The target is the ribonuclease H1-like protein of Diachasma alloeum.

Target sequence: MEQKVNAFPHSGLEVTQGGRVNVYVDGSCSYNGCANAIAGIGIWFGDNHRWNTSKTLKEARVTNIVAETLAAIEAIKIYKEKDVPKLRIITHSQYLIDCVLQYMGKWKQNGWLNAKNRPIVNQELLKVLDPYMENTDVIFQHIPGHQRFYGNEQANRLAKIGSKIQKEGKGRQQRKSNKSTPITPTN

Starting minibinder: MKKYYYVMFAIKKEDKPPFLIIGKIKYDPKGKSEEEVKKEIHKKVKKEYMKEFGLTEEEIKFYKVELLN

In silico complex, binder last:
Amino acid sequence: MEQKVNAFPHSGLEVTQGGRVNVYVDGSCSYNGCANAIAGIGIWFGDNHRWNTSKTLKEARVTNIVAETLAAIEAIKIYKEKDVPKLRIITHSQYLIDCVLQYMGKWKQNGWLNAKNRPIVNQELLKVLDPYMENTDVIFQHIPGHQRFYGNEQANRLAKIGSKIQKEGKGRQQRKSNKSTPITPTN
Amino acid sequence: MKKYYYVMFAIKKEDKPPFLIIGKIKYDPKGKSEEEVKKEIHKKVKKEYMKEFGLTEEEIKFYKVELLN
């Protein structure tokens, strides 16, 4: 029997020994850089989990980076709504990690300006993220983009469904039977 | 007065790719030097993460602590 570390098989959630719930997040954008680009987000808590989310974003000109950040924000909203005590957000997004890790504290102090005294491009989005971080027990894990992690592949699949790169039928229902089997990713 | 710090550890478990975890912690420096505060936060958070993630001393390596304010 193969077992993921700290998974709750009967609940479908992945949980650490300390009771921290894992969530994998990703964003996707079809026709990136085009006027008709469609972005989506994917949020994956576990195989067939009811909290798994695939959303199409309605905002114009959403980039991959913005979609990835919005996916993290949405995951935190779910964390708060469901009264999850502790959350780990697992992401490919180096941008999100850099913002949270190195830059937001500095930008908050200097009025959201870069080193050339110009406004930070995505400051409005990051300002939304900031208060969600204030009173939460949320940590981040960065996964390098070319490594194959099952949860990341599932979040990517959900994001691509949201951005219309993949067909809805593959990710619309929670009754999929691909439990505990590694699946070759499709990007 | 307590300040916010963030900490970053690298995790390497046998037969798995390494990854980073990043957390935010509220901590009172109590007028101590930056070096001493960094040491205290490092020890505190490392112990907490070792327990939470079921890690041995060798599986978790300190990467940095940084003041957020």
């Amino acid at each position: 029997m193969e077992q993921k570390v700290n998974a709750f098989p009967h609940s479908g959630l992945e949980v650490t020994q300390g009771g921290r719930v894992n969530v994998y997040v990703d964003g996707s954008c079809s026709y990136n850089g085009c006027a008709n680009a469609i972005a989506g987000i994917g949020i994956w808590f576990g195989d067939n989990h009811r909290w798994n989310t695939s959303k199409t974003l309605k905002e114009a000109r959403v980039t991959n980076i913005v979609a990835e950040t919005l996916a993290a924000i949405e995951a935190i909203k779910i964390y708060k709504e469901k009264d999850v005590p502790k959350l780990r957000i697992i992401t490919h997004s180096q941008y999100l990690i850099d913002c949270v890790l190195q830059y937001m504290g500095k930008w908050k102090q200097n009025g959201w300006l870069n080193a050339k005294n110009r406004p930070i491009v995505n400051q409005e989005l990051l300002k939304v993220l900031d208060p969600y971080m204030e009173n939460t027990d949320v940590i981040f894990q960065h996964i390098p983009g070319h490594q194959r992690f099952y949860g990341n592949e599932q979040a990517n699949r959900l994001a691509k469904i949201g951005s219309k790169i993949q067909k809805e039928g593959k990710g619309r229902q929670q009754r999929k039977s691909n439990k505990s089997t590694p699946i070759t990713p499709t990007n | 007065m307590k300040k916010y710090y963030y900490v970053m550890f690298a995790i390497k478990k046998e037969d798995k790719p390494p990854f980073l975890i990043i957390g935010k912690i509220k901590y009172d420096p109590k007028g101590k030097s930056e070096e001493e505060v960094k040491k205290e936060i490092h020890k505190k958070v490392k112990k907490e993460y070792m327990k939470e993630f079921g890690l041995t001393e060798e599986e978790i390596k300190f990467y940095k602590v940084e003041l957020l304010n």

All structures and binding changes described here are computed predictions, not experimental observations.

The first variant changes the binder's tyrosine 4 to glutamate and proline 17 to isoleucine. Tyr4 only grazes the target's Glu134, while Pro17, in a loop, rests against its Gln147 and Phe149. Predicted binding is preserved, and the starting design remains the running best. Glu4 finds no lasting partner and Ile17 keeps only Gln147, so the lost contacts seem dispensable.

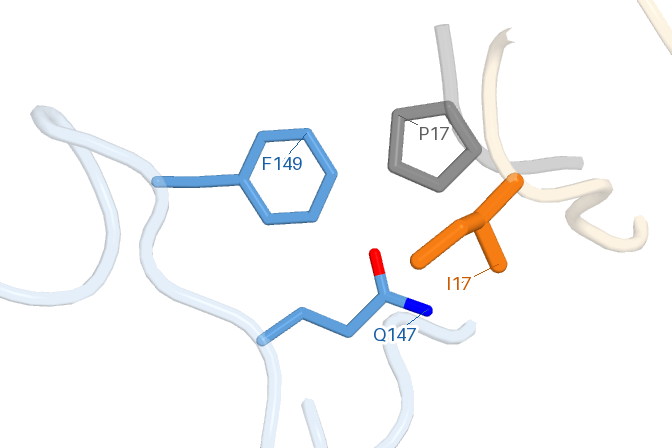
Proline 17 to isoleucine near the target's Gln147 and Phe149, with the old side chain gray, the new one orange and target residues blue. Dashes in these pictures mark polar contacts in a single prediction; the discussion ignores those that don't recur across predictions.

Next, glutamate 52 in the binder's helix goes to leucine. Glu52 forms a salt bridge with the target's Arg20 and backbone hydrogen bonds with its Gln17 and Gly18. This is predicted to make the binder less potent than the running best. The variant cannot be placed reliably on the target, but a greasy side chain plausibly suits this polar loop poorly.

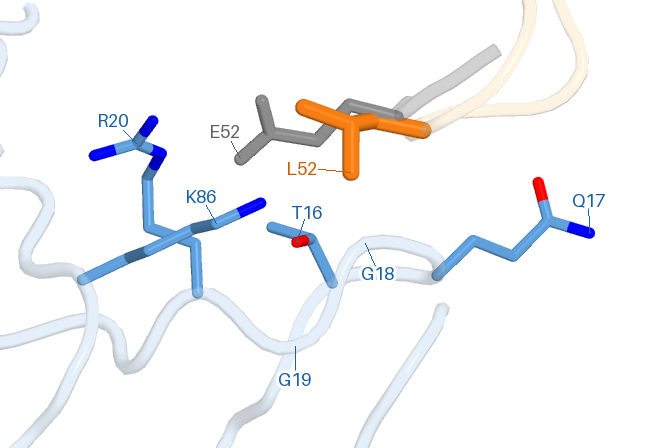
Glutamate 52 to leucine, laid onto the earlier pose, near the target's Thr16 to Arg20 and Lys86.

Isoleucine 22 to tyrosine alters the binder's second strand, where Ile22 contacts the target's Ile97, Leu101 and Phe140 and pairs with the Phe140 backbone. The model expects binding to rise sharply, and this becomes the running best. Tyr22 keeps the pairing, lies against Ile97 and Phe140, and hydrogen bonds to the target's Gln94, while the binder's Tyr6 gains a hydrogen bond to Gln102. The ring probably fills this hydrophobic patch better.

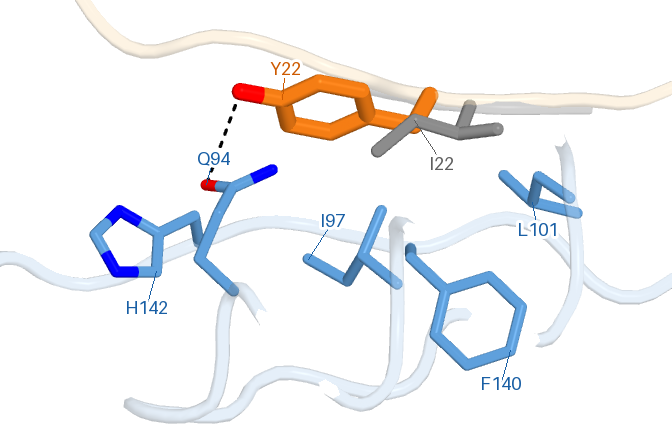
Isoleucine 22 to tyrosine among the target's Gln94, Ile97, Leu101, Phe140 and His142.

Tyrosine 6 to isoleucine replaces a first-strand residue that covers Leu101 and Gln102 on a target helix. The prediction is a large setback. Ile6 reaches only Leu101, suggesting that a short, branched side chain cannot span both.

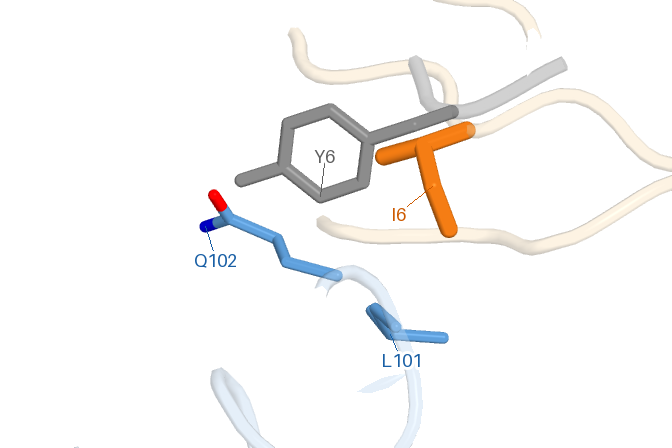
Tyrosine 6 to isoleucine beside the target's Leu101 and Gln102.

Another variant combines tyrosine 6 to phenylalanine, opposite the target's Leu101 and Gln102, with glutamate 52 to aspartate, opposite its Arg20. Modelled binding is essentially unchanged, and neither is carried forward. Phe6 covers both partners without the hydrogen bond, and Asp52 keeps the salt bridge while adding hydrogen bonds to the target's Thr16. Retaining a ring and a negative charge appears sufficient.

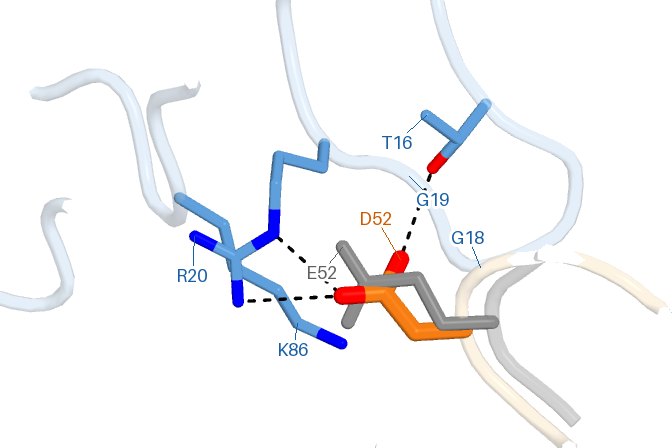
Glutamate 52 to aspartate near the target's Thr16, Gly18, Gly19, Arg20 and Lys86.

Phenylalanine 53 to valine alters a helix residue nestled against the target's Thr16, Arg88 and Ile139. The binder is predicted to be far less potent. Val53 has no stable partner, and the binder's Glu52 loses its backbone bond to Gly18. Valine is probably too small to seat this end of the helix.

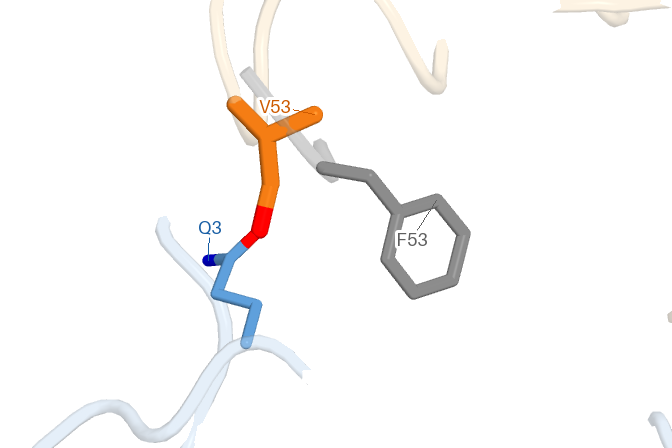
Phenylalanine 53 to valine, with the old binder laid onto the new pose and the target's Gln3 drawn.

Tyrosine 6 to phenylalanine now comes alone, removing the hydroxyl that bonds to the target's Gln102. The model expects binding to hold, and the running best keeps Tyr6. Phe6 still covers Leu101 and Gln102, so the ring seems to matter more than the hydroxyl.

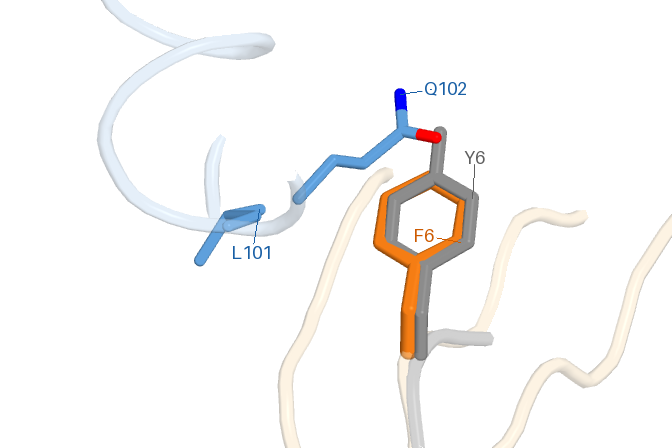
Tyrosine 6 to phenylalanine beside the target's Leu101 and Gln102.

Tyrosine 22 to isoleucine is paired with glycine 23 to asparagine. Tyr22 engages the target's Gln94, Ile97 and Phe140, while Gly23 brushes its Leu101 and Ile139. The pair is likely a major setback, by the model's estimate. Asn23 contacts Ile139, but Ile22 loses Gln94 and the side-chain contact with Phe140. Undoing the earlier gain could explain this, leaving asparagine's effect unknown.

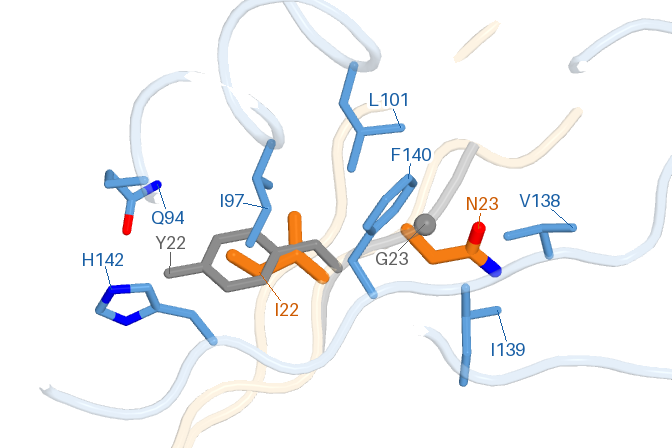
Tyrosine 22 to isoleucine and glycine 23 to asparagine near the target's Gln94, Ile97, Leu101, Val138 to Phe140 and His142.

The next variant takes glycine 23 to alanine and leucine 68 to valine. Gly23 lies loosely by the target's Leu101 and Ile139, and Leu68, on the third strand, skims its Leu101 and Gln102. Predicted binding improves, and both changes enter the running best. Ala23 and the binder's Tyr49 now meet Ile139, Glu66 replaces Tyr6 in hydrogen bonding to Gln102, and Val68 remains peripheral. A snugger fit around Ile139 is a plausible cause, though neither change is tested alone.

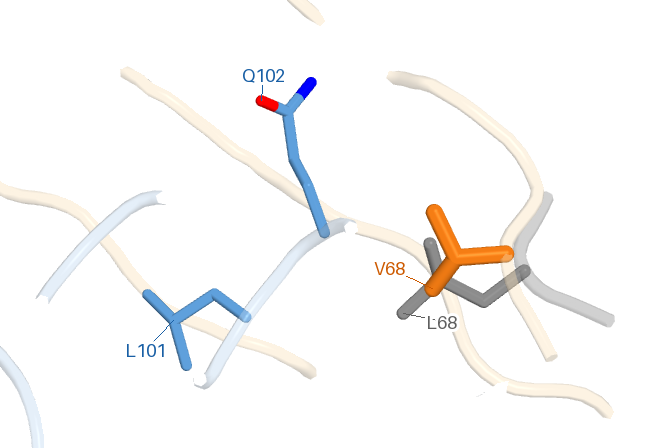
Leucine 68 to valine near the target's Leu101 and Gln102.

Phenylalanine 53 to leucine revisits the ring that touches the target's Thr16, Arg88 and Ile139. The computed result is a less potent binder. Leu53 keeps only Thr16. As with valine, a smaller aliphatic group apparently cannot cover the same surface.

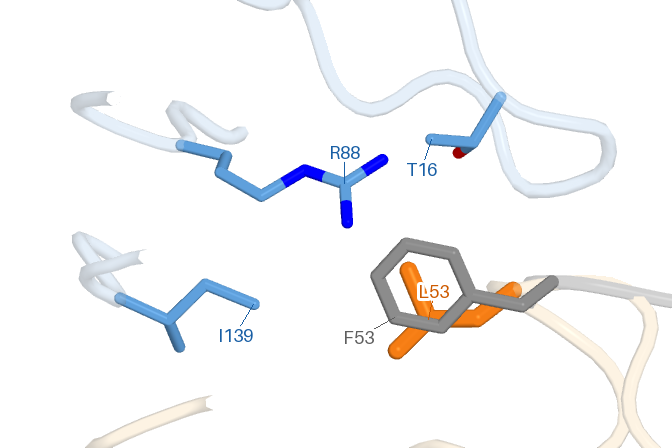
Phenylalanine 53 to leucine among the target's Thr16, Arg88 and Ile139.

Lysine 16 to glutamate, phenylalanine 19 to tyrosine, tyrosine 22 to isoleucine and tyrosine 49 to phenylalanine come together. The old residues touch the target's Met1, Gln141, Ile97 and Ile139, respectively. The model expects binding to fall steeply. The binder shifts, Glu16 loses Met1, and the binder's Lys24 approaches the like-charged target Lys108. Given its history, Ile22 is a suspect, but the blame cannot be separated.

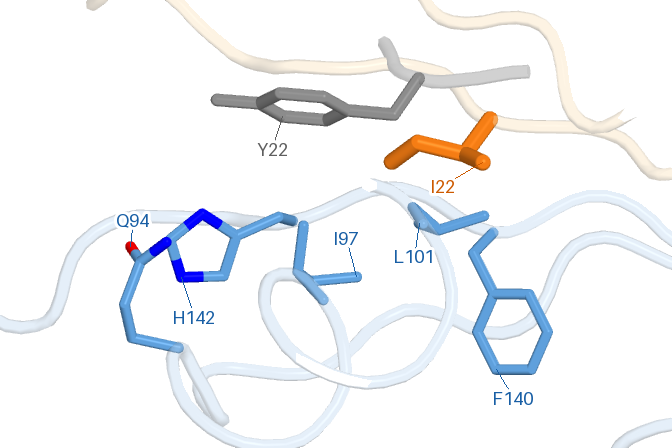
Tyrosine 22 to isoleucine among the target's Gln94, Ile97, Leu101, Phe140 and His142.

Another set changes tyrosine 6 to arginine, lysine 16 to tyrosine, alanine 23 to glutamate and valine 68 to asparagine. On the target, Tyr6 and, more faintly, Val68 meet Leu101 and Gln102, Lys16 meets Met1, and Ala23 meets Ile139. This is a large predicted setback. No dependable binding arrangement emerges, though placing charges against Leu101 and Ile139 could well be costly.

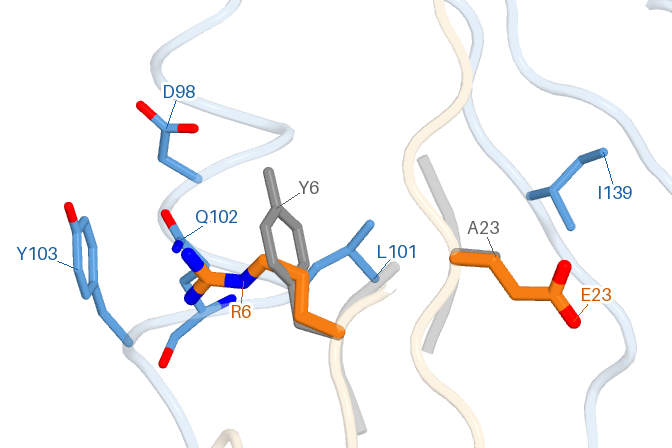
Tyrosine 6 to arginine and alanine 23 to glutamate, laid onto the earlier pose, near the target's Asp98, Leu101 to Tyr103 and Ile139.

Phenylalanine 19 to tyrosine, on its own, modifies a second-strand ring lying against the target's Gln141. Computed binding is preserved, and Phe19 stays. Tyr19 makes the same contact, and its hydroxyl finds no evident partner.

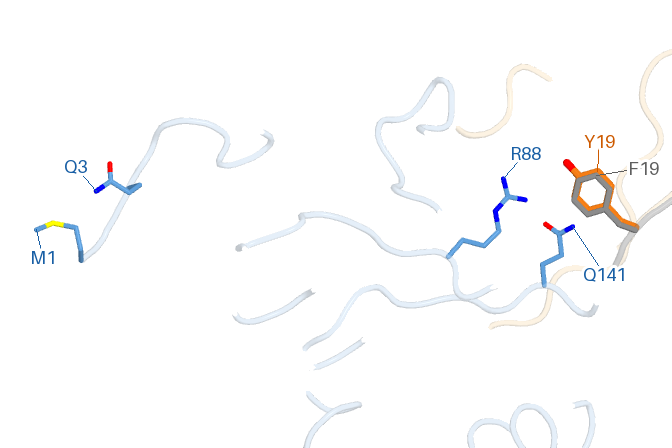
Phenylalanine 19 to tyrosine near the target's Met1, Gln3, Arg88 and Gln141.

Phenylalanine 19 to threonine comes with tyrosine 49 to histidine, lysine 64 to phenylalanine and valine 68 to isoleucine. Phe19 and Tyr49 contact the target's Gln141 and Ile139, while Lys64 and Val68 graze its Gln102. The model rates this binder less potent. Thr19 and His49 keep their partners, Phe64 has none, and Ile68 remains marginal, so the contacts offer no clear explanation.

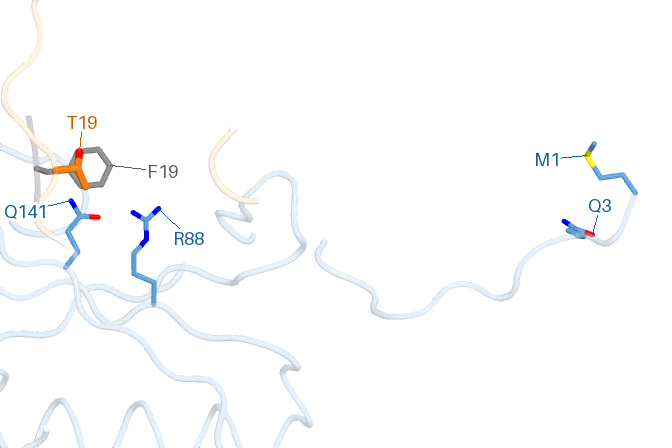
Phenylalanine 19 to threonine near the target's Met1, Gln3, Arg88 and Gln141.

Tyrosine 49 to aspartate replaces a helix residue that leans on the target's Ile139. Binding is expected to fall a long way. Asp49 makes no lasting contact, and the binder's Phe53 loses Thr16 and Ile139. A short, charged side chain probably both exposes Ile139 and unsettles the neighboring ring.

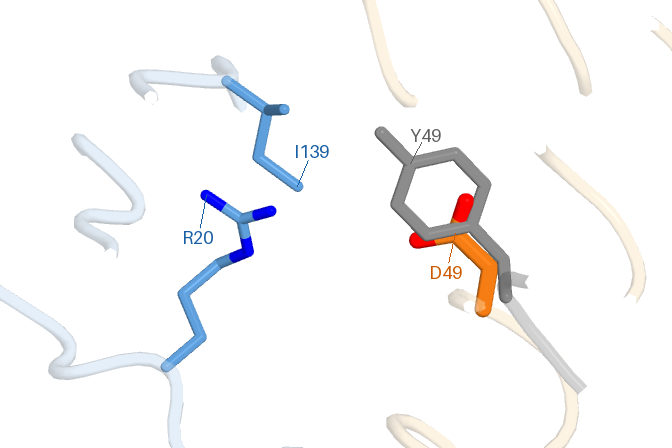
Tyrosine 49 to aspartate near the target's Arg20 and Ile139.

Next are tyrosine 22 to phenylalanine, tyrosine 49 to phenylalanine, lysine 51 to arginine and glutamate 52 to glutamine. Tyr22 and Tyr49 contact the target's Ile97 and Ile139, Lys51 skims its Gln17 and Gly18, and Glu52 pairs with its Arg20. The model calls this a setback. Phe22 stays seated, but Phe49 loosens, Arg51 nears the target's positive Lys86, and Gln52 trades the salt bridge for a hydrogen bond. Poorer charge matching may contribute.

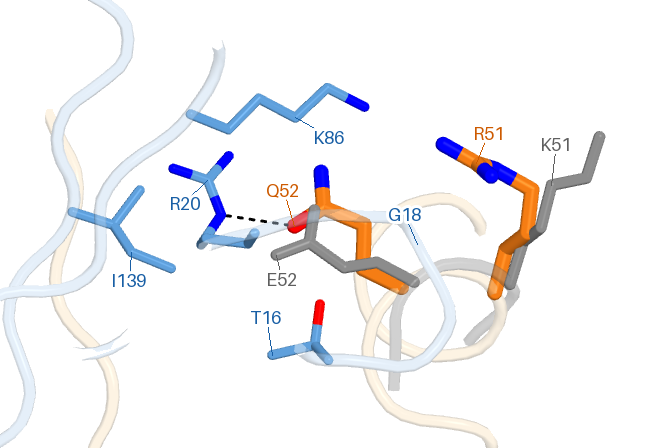
Glutamate 52 to glutamine and lysine 51 to arginine near the target's Thr16, Gly18, Arg20, Lys86 and Ile139.

Tyrosine 6 to asparagine joins isoleucine 21 to leucine. Tyr6 covers the target's Leu101 and Gln102, and Ile21 its Ile139 and Gln141. Predicted binding is badly impaired. Asn6 merely brushes the target's Val100, and Leu21 loses Ile139. Losing the ring at position 6 fits the earlier isoleucine result, though either change could contribute.

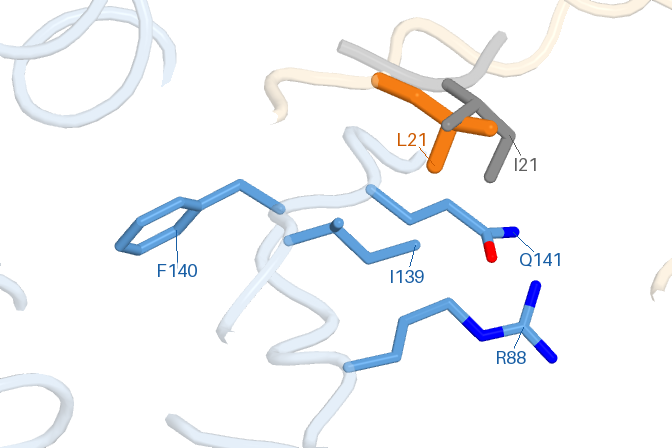
Isoleucine 21 to leucine near the target's Arg88, Ile139, Phe140 and Gln141.

A further variant combines tyrosine 6 to phenylalanine, aspartate 15 to glycine, glutamate 52 to aspartate and glutamate 66 to lysine. Tyr6 covers the target's Leu101 and Gln102, Asp15 has no stable partner, Glu52 pairs with Arg20, and Glu66 hydrogen bonds to Gln102. The binder is predicted to be more potent and becomes the running best. Phe6 and Lys66 retain those contacts, Gly15 stays free, and Asp52 now forms salt bridges with both Arg20 and Lys86 of the target. The added bridge may help, but Phe6 and Asp52 together were neutral earlier, so no single change earns the credit.

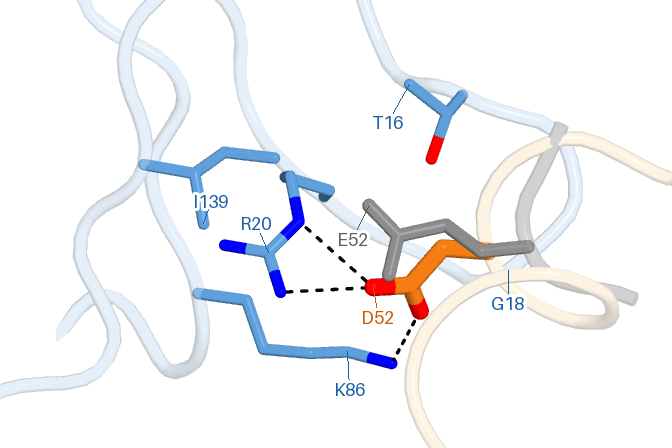
Glutamate 52 to aspartate near the target's Thr16, Gly18, Arg20, Lys86 and Ile139.

That design is the overall best, with a confidently modelled interface and far better predicted binding than the start. It carries Phe6, Gly15, Tyr22, Ala23, Asp52, Lys66 and Val68.

Final sequence: MKKYYFVMFAIKKEGKPPFLIYAKIKYDPKGKSEEEVKKEIHKKVKKEYMKDFGLTEEEIKFYKVKLVN

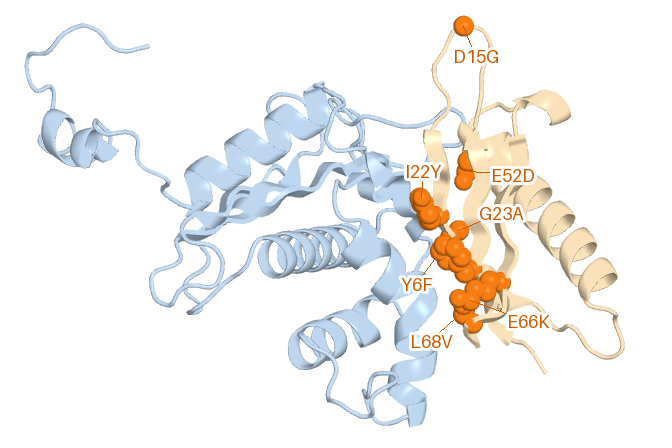
The final complex, with the target pale blue, the binder pale orange and side chains that differ from the start as orange spheres.

The predictions favor a binder strand that pairs with the backbone of the target's Phe140, with tyrosine at position 22 against Ile97 and Phe140. They favor an aromatic ring, tyrosine or phenylalanine, at binder position 6 across the target's Leu101 and Gln102. The target's Ile139 appears best surrounded by the binder's Ile21, a small Ala23 and the rings of Tyr49 and Phe53, the last also reaching Thr16 and Arg88. Binder position 52 suits an acid facing the target's Arg20 and Lys86. Position 19 accepts either phenylalanine or tyrosine, and positions 4 and 17 seem forgiving. The predictions argue against smaller aliphatic residues at 6, 22 or 53, an acid at 49, and a hydrophobic residue at 52.